The surface of aldoketomutase that this minibinder covered was a patch of strands and loops, with aromatic and methionine side chains lying beside several acidic ones. The target came from a Poribacteria bacterium, and the 66-residue binder lay against it mainly through its first helix.

Target sequence: MAVFLHTRVRVSDLDNSINWYCDHLGFKVKSRSDKSPAGNQIVHLELPGNAHTLELTYSPDYDLQVQEDLMHFAIGVPDLVEFCDVLEKAGLEIWPDEWRKQFTTGGMKMAFITDPDGYEVELLERKDAAGDQLDVLKES

Starting binder: SSPLMQLLKWLYFAEVQFMHSEKANEEYEKRIAELSRKVNKLIAENDFSQAQTVVDELKEVIKKLQ

Computed backbone of the complex, before any changes:
């Protein structure tokens, strides 16, 4: 049986990206490596309760271009409006515009943010994730 | 650009709302597909003003699904 171990993205400024994911989304550094002969620096970030990691790679002299709407990854949060209010107060732009108004008439609560390099992160409301980190082995 | 990202996120939002709506049907599916094709065509033509007008129609369809 296969296991989805990590998602890897290139970043233009490793420390800036580490701080962004840790400060805004609650990631923690799991491991770091700078022993690549090519000068690559690699960090694995983890969310508590998740085995899957986000791998950030910095490579010197790589001209990073991130295309809009090419890919995103999704993170479930227990209270979307509250979570996005905190992010907005911290200076992040929440997508799309008028996102707050979309949830006064019903519908699925969702929004997007963009990381420092342009990678899109989808935020989805998952009330069963409120302060509880599910053990993957205990699910169904 | 910022205008392009807004248009693309509205297209994705509309698709998610349709997929999770108890009111979804083939008629709504065809209407959303039509409006989405118009938005993509106008984006390819760099007519973001008209693309936004079509997105405003798409928003009205989403309200009926909710």
């Amino acid at each position: 049986m296969a296991v989805f171990l990590h998602t890897r993205v290139r970043v233009s400024d490793l420390d800036n990206s580490i701080n962004w994911y840790c400060d805004h989304l609650g990631f923690k550094v799991k491991s770091r490596s700078d022993k690549s002969p090519a000068g690559n620096q690699i960090v694995h970030l983890e969310l508590p309760g998740n085995a899957h990691t986000l791998e950030l790679t910095y490579s010197p002299d790589y001209d990073l271009q991130v295309q809009e709407d090419l890919m995103h990854f999704a993170i479930g949060v227990p209270d979307l409006v509250e979570f996005c209010d905190v992010l907005e107060k911290a200076g992040l732009e929440i997508w799309p515009d008028e996102w707050r108004k979309q949830f006064t008439t019903g519908g699925m609560k969702m929004a997007f943010i963009t990381d420092p390099d342009g990678y899109e992160v989808e935020l989805l409301e998952r009330k069963d994730a409120a302060g509880d980190q599910l053990d993957v082995l205990k699910e169904s | 650009s910022s205008p392009l990202m807004q248009l693309l996120k509205w297209l994705y939002f509309a698709e998610v709302q349709f997929m999770h709506s108890e009111k979804a049907n083939e008629e709504y599916e065809k209407r959303i597909a039509e409006l989405s094709r118009k938005v993509n065509k106008l984006i390819a033509e760099n007519d973001f003003s008209q693309a936004q007008t079509v997105v405003d129609e798409l928003k009205e369809v989403i309200k009926k699904l909710q």

All structures and outcomes here are model predictions, untested by experiment. Each step altered the current lead, the best design up to that point, and was compared with it. Residues named with numbers up to 66 belong to the binder, and those with higher numbers to the target.

## Step 1: L4K and L7A

L4K with L7A, both in helix 1, was predicted to benefit binding, and the variant became the current lead. K4 only grazed the target's E68, as leucine had, and position 7 had no lasting contact in either form. Nearby, K9 gained W95, and F13 exchanged Q102 for P96 and F112. Lysine may have suited the acidic surroundings, but neither substitution was tested alone.

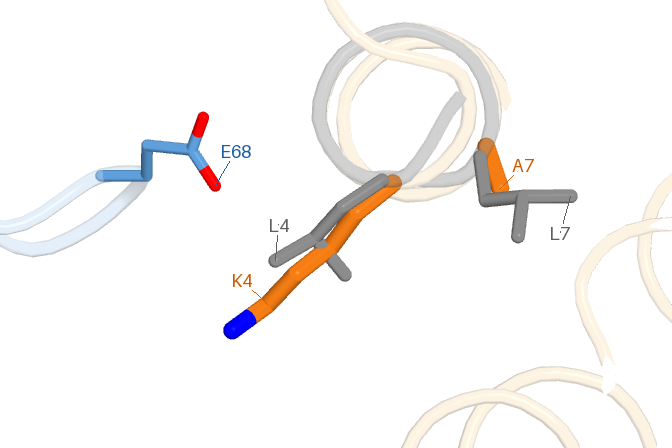
L4K and L7A near the target's E68, with old side chains in gray, new ones in orange and target residues in blue. The close-ups each come from a single predicted structure, whose polar contacts are dashed; only those that persist from model to model count as bonds in the text.

## Step 2: K4H and W10L

K4H with W10L was evaluated next, and the prediction was unfavorable. H4 lost even the light touch on E68. W10 had rested against the target's P96 and Q102, whereas the smaller leucine met W95 instead. Losing either the positive charge or the broad aromatic ring could have been responsible.

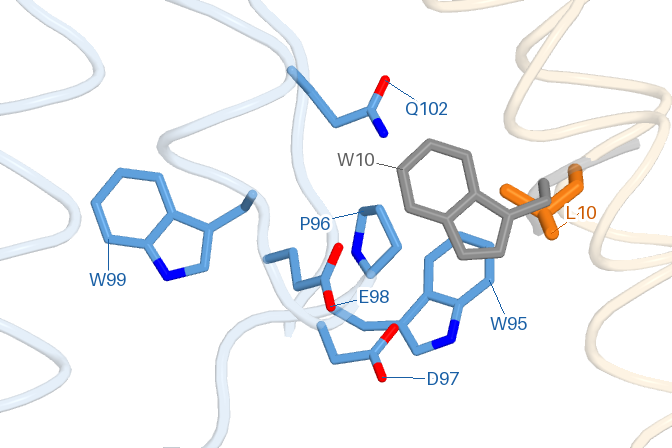
W10L beside the target's W95, P96 and Q102.

## Step 3: L8Y and K59T

The variant carrying L8Y and K59T was modelled as a worse binder than the current lead. Tyrosine at position 8 lay against D69, as leucine had. In helix 3, K59 had formed a salt bridge with the target's E98 and a backbone hydrogen bond with Q102, and the short, uncharged threonine kept neither. That loss was a plausible cause, though L8Y may have contributed.

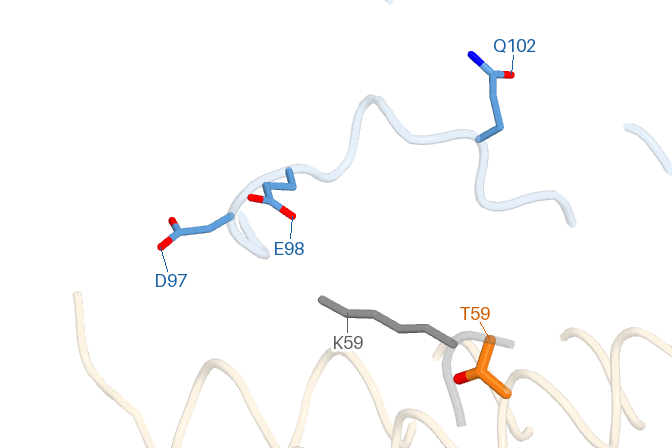
K59T near the target's D97, E98 and Q102.

## Step 4: Y12L

Y12L was predicted to be detrimental to binding. Y12, midway along helix 1, had lain against the target's H72, M110 and F112 and hydrogen-bonded to E122. With leucine, the binder could not be placed reliably. The position appeared to need a ring, a polar group or both, and leucine offered neither.

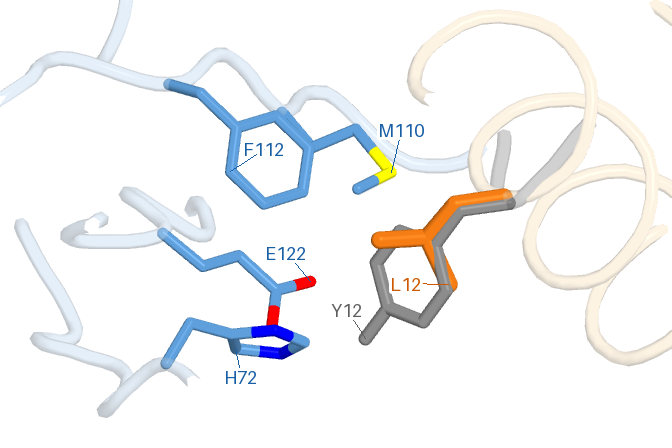
Y12L among the target's H72, M110, F112 and E122.

## Step 5: Y12H and E26P

For Y12H with E26P, the computed verdict was strongly favorable, and the variant became the current lead. Histidine gave up H72 but preserved the contacts with M110 and F112 and the hydrogen bond to E122. The binder shifted: K4 gained a salt bridge with D69 as K9 lost one, and Q6 hydrogen-bonded to W95.

Position 26, in helix 2, had no lasting target contact before or after. A smaller polar ring may have seated helix 1 better, or proline may have stiffened the binder, but the two effects could not be separated.

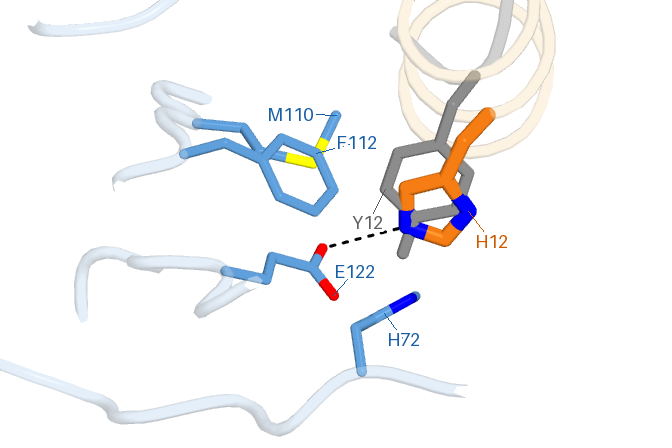
Y12H beside the target's H72, M110, F112 and E122.

## Step 6: F13I and V16P

The F13I and V16P variant was a far worse predicted binder than the current lead. F13 had covered the target's W95, Q102 and M110, and V16 had touched M108 and M110. No dependable arrangement of the complex emerged. Proline inside a helix breaks backbone hydrogen bonding and probably distorted this one, although losing the phenyl ring may also have mattered.

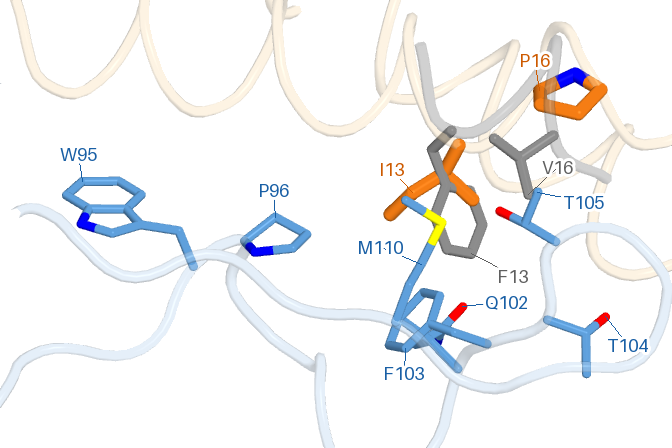
F13I and V16P with the target's W95, P96, Q102 and M110.

## Step 7: Q17M and H20V

Q17M with H20V was expected to harm binding greatly. Toward the end of helix 1, Q17 had hydrogen-bonded to the backbone of the target's M108, and H20 had leaned against that residue. Methionine only brushed M108, while valine met L137 instead. The binder's terminal Q66 also lost its hydrogen bonds to T105 and G106, suggesting a looser hold on this whole loop.

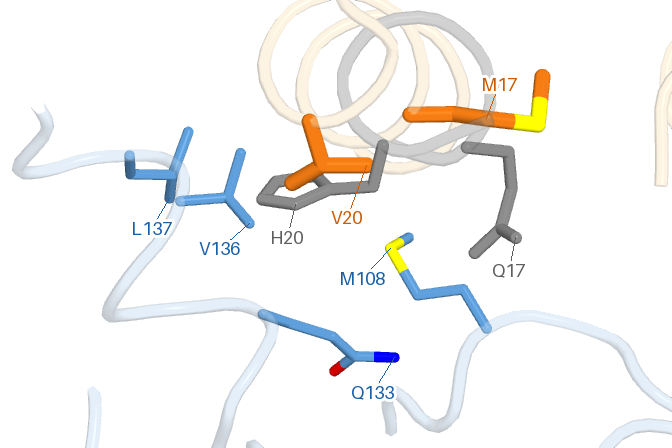
Q17M and H20V near the target's M108 and L137, with the old binder superimposed on the new pose.

## Step 8: F13M and Q17L

The prediction for F13M with Q17L was unfavorable. Methionine reproduced the contacts of F13 with W95, Q102 and M110. Leucine, lacking an amide, lost the hydrogen bond to M108 and made no lasting contact, and Q66 again let go of T105. The contacts pointed toward position 17, without excluding a cost from F13M.

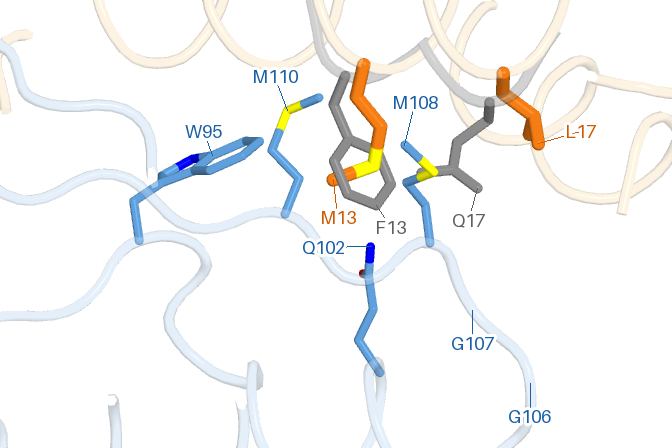
F13M and Q17L with the target's W95, Q102, M108 and M110.

## Step 9: F13L and Q66H

With F13L and Q66H, the design was computed to bind less well than the current lead. Leucine retained W95 and M110 but no longer reached Q102. At the C-terminus, histidine still touched G106 but lost glutamine's hydrogen bonds to T105 and the G106 backbone. A flexible amide may have fitted this loop better than a ring, though either substitution could explain the decline.

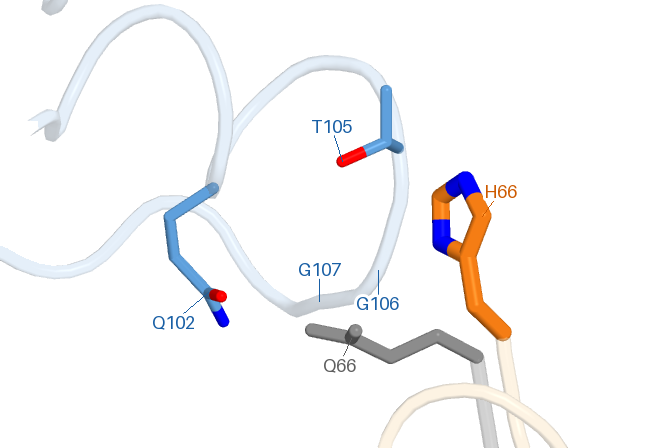
Q66H beside the target's Q102, T105, G106 and G107.

## Step 10: Q17F

Q17F alone was predicted to be highly detrimental. Phenylalanine lay against the target's M108 but could not hydrogen-bond to its backbone. H20 lost M108, and Q66 left T105 for the M108 backbone. Nonpolar contact apparently did not make up for the polar interactions it displaced.

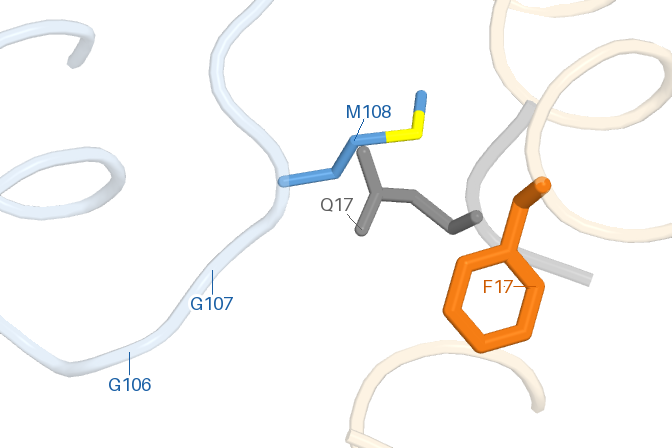
Q17F beside the target's G106, G107 and M108.

## Step 11: S1Y and Q17E

S1Y with Q17E received a strongly unfavorable prediction. The N-terminal S1 had only skimmed T114 and E120, and the variant could not be positioned with confidence. Glutamate resembles glutamine in shape but cannot donate a hydrogen bond to a backbone carbonyl. This offered one explanation, and the added bulk at position 1 another.

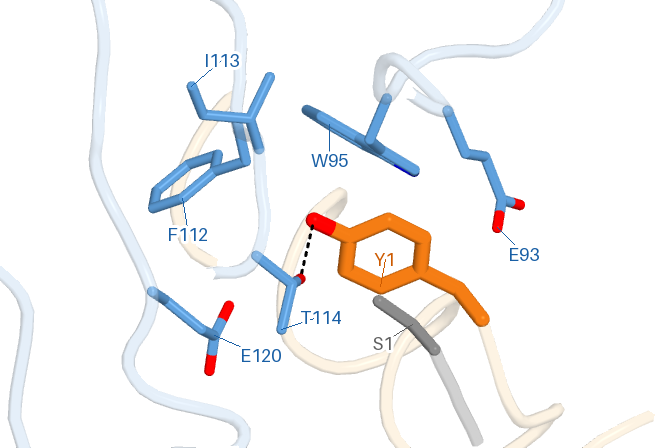
S1Y near the target's W95, T114 and E120.

## Step 12: H12Y and Q17Y

The H12Y and Q17Y variant was modelled as about as good a binder as the current lead, which stayed in place. Y12 kept histidine's contacts, including the hydrogen bond to E122, and added L70 and H72. Y17 rested against M108 without the backbone hydrogen bond, and H20 lost its contact there. That bond was therefore dispensable in this combination, perhaps because the broader contacts of Y12 compensated.

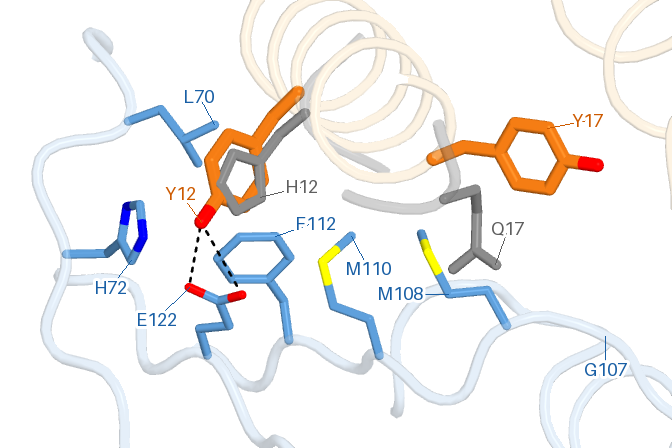
H12Y and Q17Y with the target's L70, H72, M108, M110 and E122.

## Step 13: Q17I and Q66T

Q17I with Q66T was expected to weaken binding severely. The two glutamines had hydrogen-bonded to the same target loop, Q17 at M108 and Q66 at T105 and G106. With shorter, branched side chains at both positions, no reliable complex was obtained. Removing both links together may have released the loop.

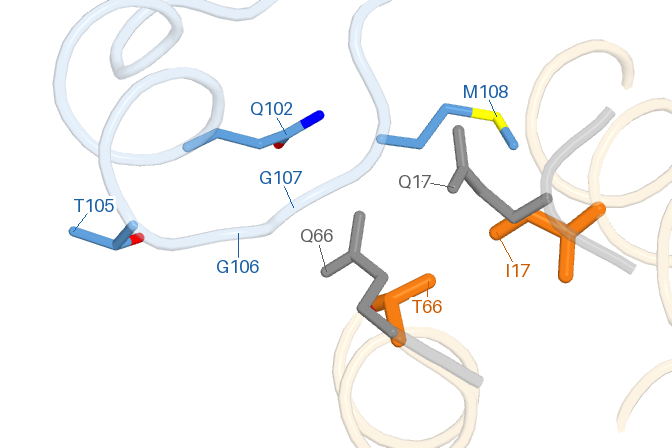
Q17I and Q66T near the target's T105, G106 and M108.

## Step 14: M5H

For M5H, the computed effect on binding was unfavorable. Histidine, early in helix 1, touched the same target residues as methionine: E68, D69 and E120. However, K9 lost its close packing with E120. The rigid ring may have accommodated that neighbor less well than the flexible methionine chain.

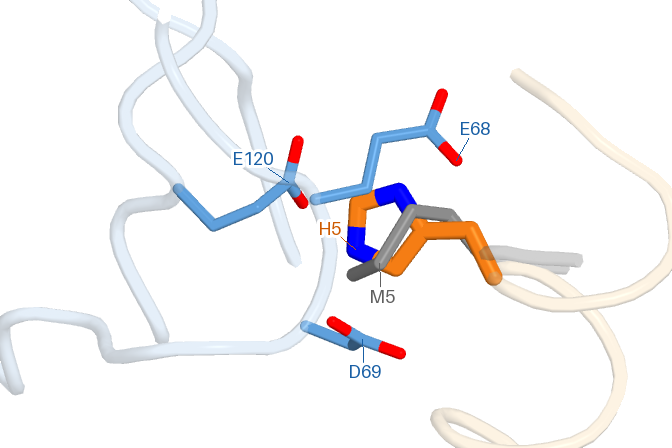
M5H among the target's E68, D69 and E120.

## Step 15: S2W

The S2W variant was predicted to bind about as well as the current lead and was not adopted. In the N-terminal loop, serine had hydrogen-bonded to E68, whereas tryptophan found no lasting partner. S1 and K4 formed new hydrogen bonds with E68, which may have offset the loss.

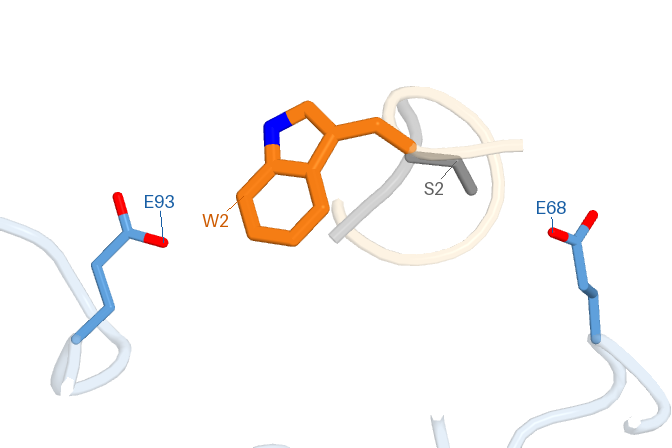
S2W near the target's E68 and E93.

## Step 16: K9V and H20Q

K9V with H20Q was computed to be very damaging to binding. K9 had laid its hydrocarbon stem against the target's W95 and F112 while forming a salt bridge with E120. Valine kept both aromatic contacts and added L70 and P96, but lost E120, and the binder shifted. Since Q20 still touched M108, the missing salt bridge was the likelier cause, though it was not isolated.

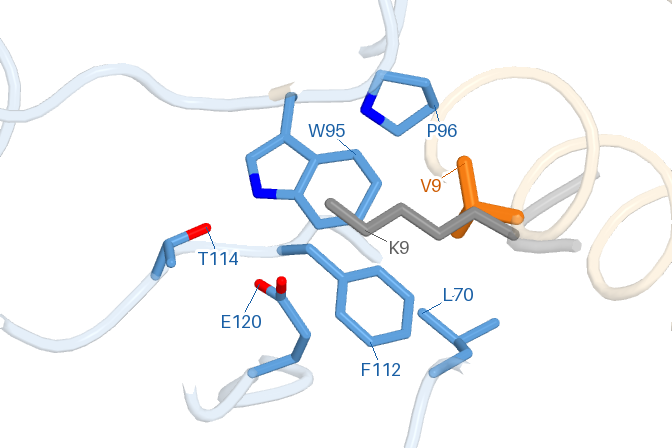
K9V with the target's L70, W95, P96, F112 and E120.

## Step 17: W10L and H12F

The prediction for W10L with H12F was strongly unfavorable. W10 had spanned W95 and P96, while leucine reached only P96. Phenylalanine kept M110 and F112 and added H72, but could not hydrogen-bond to E122. The binder shifted, losing the links from S2 to E68 and from K4 to D69. The result fitted a need for a polar ring at position 12, although W10L had also featured in the decline at step 2.

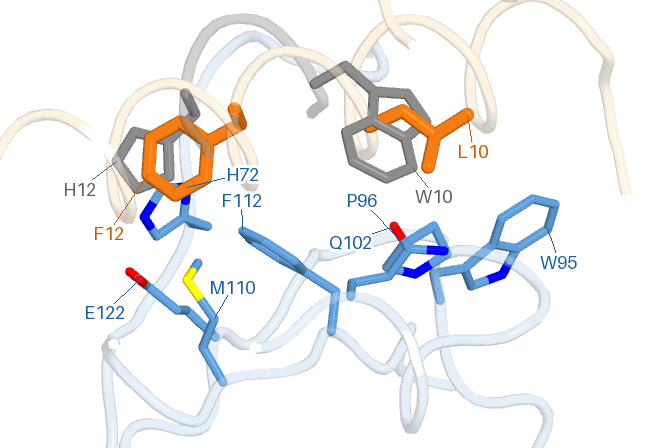
W10L and H12F with the target's W95, P96, M110, F112 and E122.

## Step 18: M19E

The M19E variant was modelled as a far better binder than the current lead and replaced it. Neither side chain at this helix 1 position made lasting contact with the target. Elsewhere, K4 moved from D69 to E68, and M5 from D69 to L70. The same moves had brought no gain in step 12, so the contacts did not explain the improvement. Glutamate may have acted indirectly by stabilizing the binder's helix.

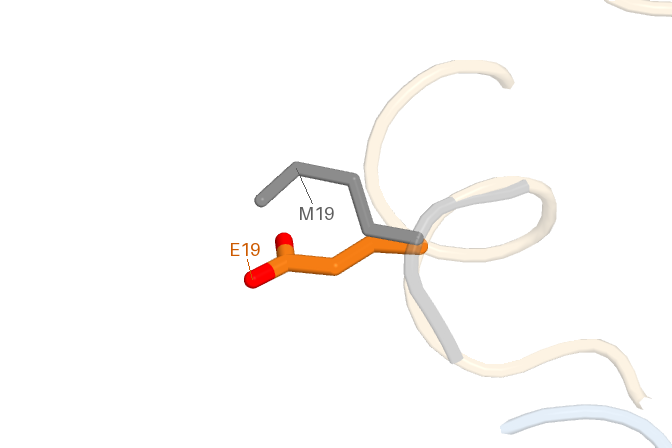
M19E, with no target residue close enough to be drawn.

## Step 19: L8R and V55I

L8R with V55I was predicted to be detrimental. L8 had touched the target's D69 and L70. Arginine formed a salt bridge with D69 but gave up L70, while K4 lost E68 and M5 lost L70. Position 55, in helix 3, had no lasting target contact in either form. An exposed salt bridge may have been a poor exchange for nonpolar contact, although an internal effect of V55I remained possible.

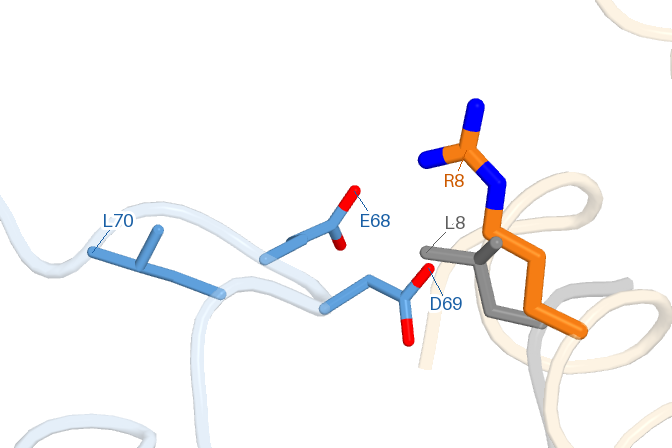
L8R beside the target's E68, D69 and L70.

## The final design and the target's preferences

The best design was that of step 18, carrying L4K, L7A, Y12H, M19E and E26P. Its interface was modelled with confidence, and it was predicted to bind far better than the starting design.

Final binder: SSPKMQALKWLHFAEVQFEHSEKANPEYEKRIAELSRKVNKLIAENDFSQAQTVVDELKEVIKKLQ

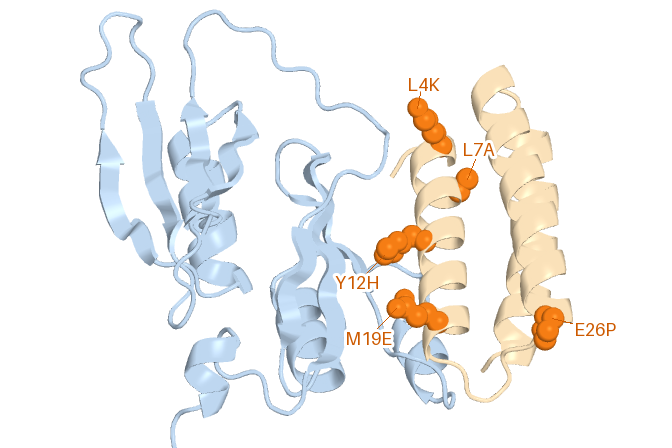
The final complex, with the target in pale blue, the binder in pale orange and side chains that differ from the start as orange spheres.

The predictions favored a helix that covered the target's nonpolar residues while supplying partners for the polar groups beside them. At binder position 12, they favored histidine or tyrosine, rings that could lie against M110 and F112 and hydrogen-bond to E122. At position 9, lysine served both the aromatic surface and E120. M5 and L8 by the target's L70, W10 and F13 by W95, and V16 and H20 by M108 completed the face. Glutamine was the preferred choice at positions 17 and 66, facing the loop from T105 to M108, although Y17 was tolerated alongside Y12. Off the interface, glutamate was strongly favored over methionine at position 19.

The predictions argued against leucine at position 12, phenylalanine at 17 and histidine at 5, each tested alone. With less certainty, since the evidence came from paired substitutions, they also argued against proline at 16, smaller side chains at 10 and 13, tyrosine or arginine at 8, and removal of the positive charge at 9 or 59.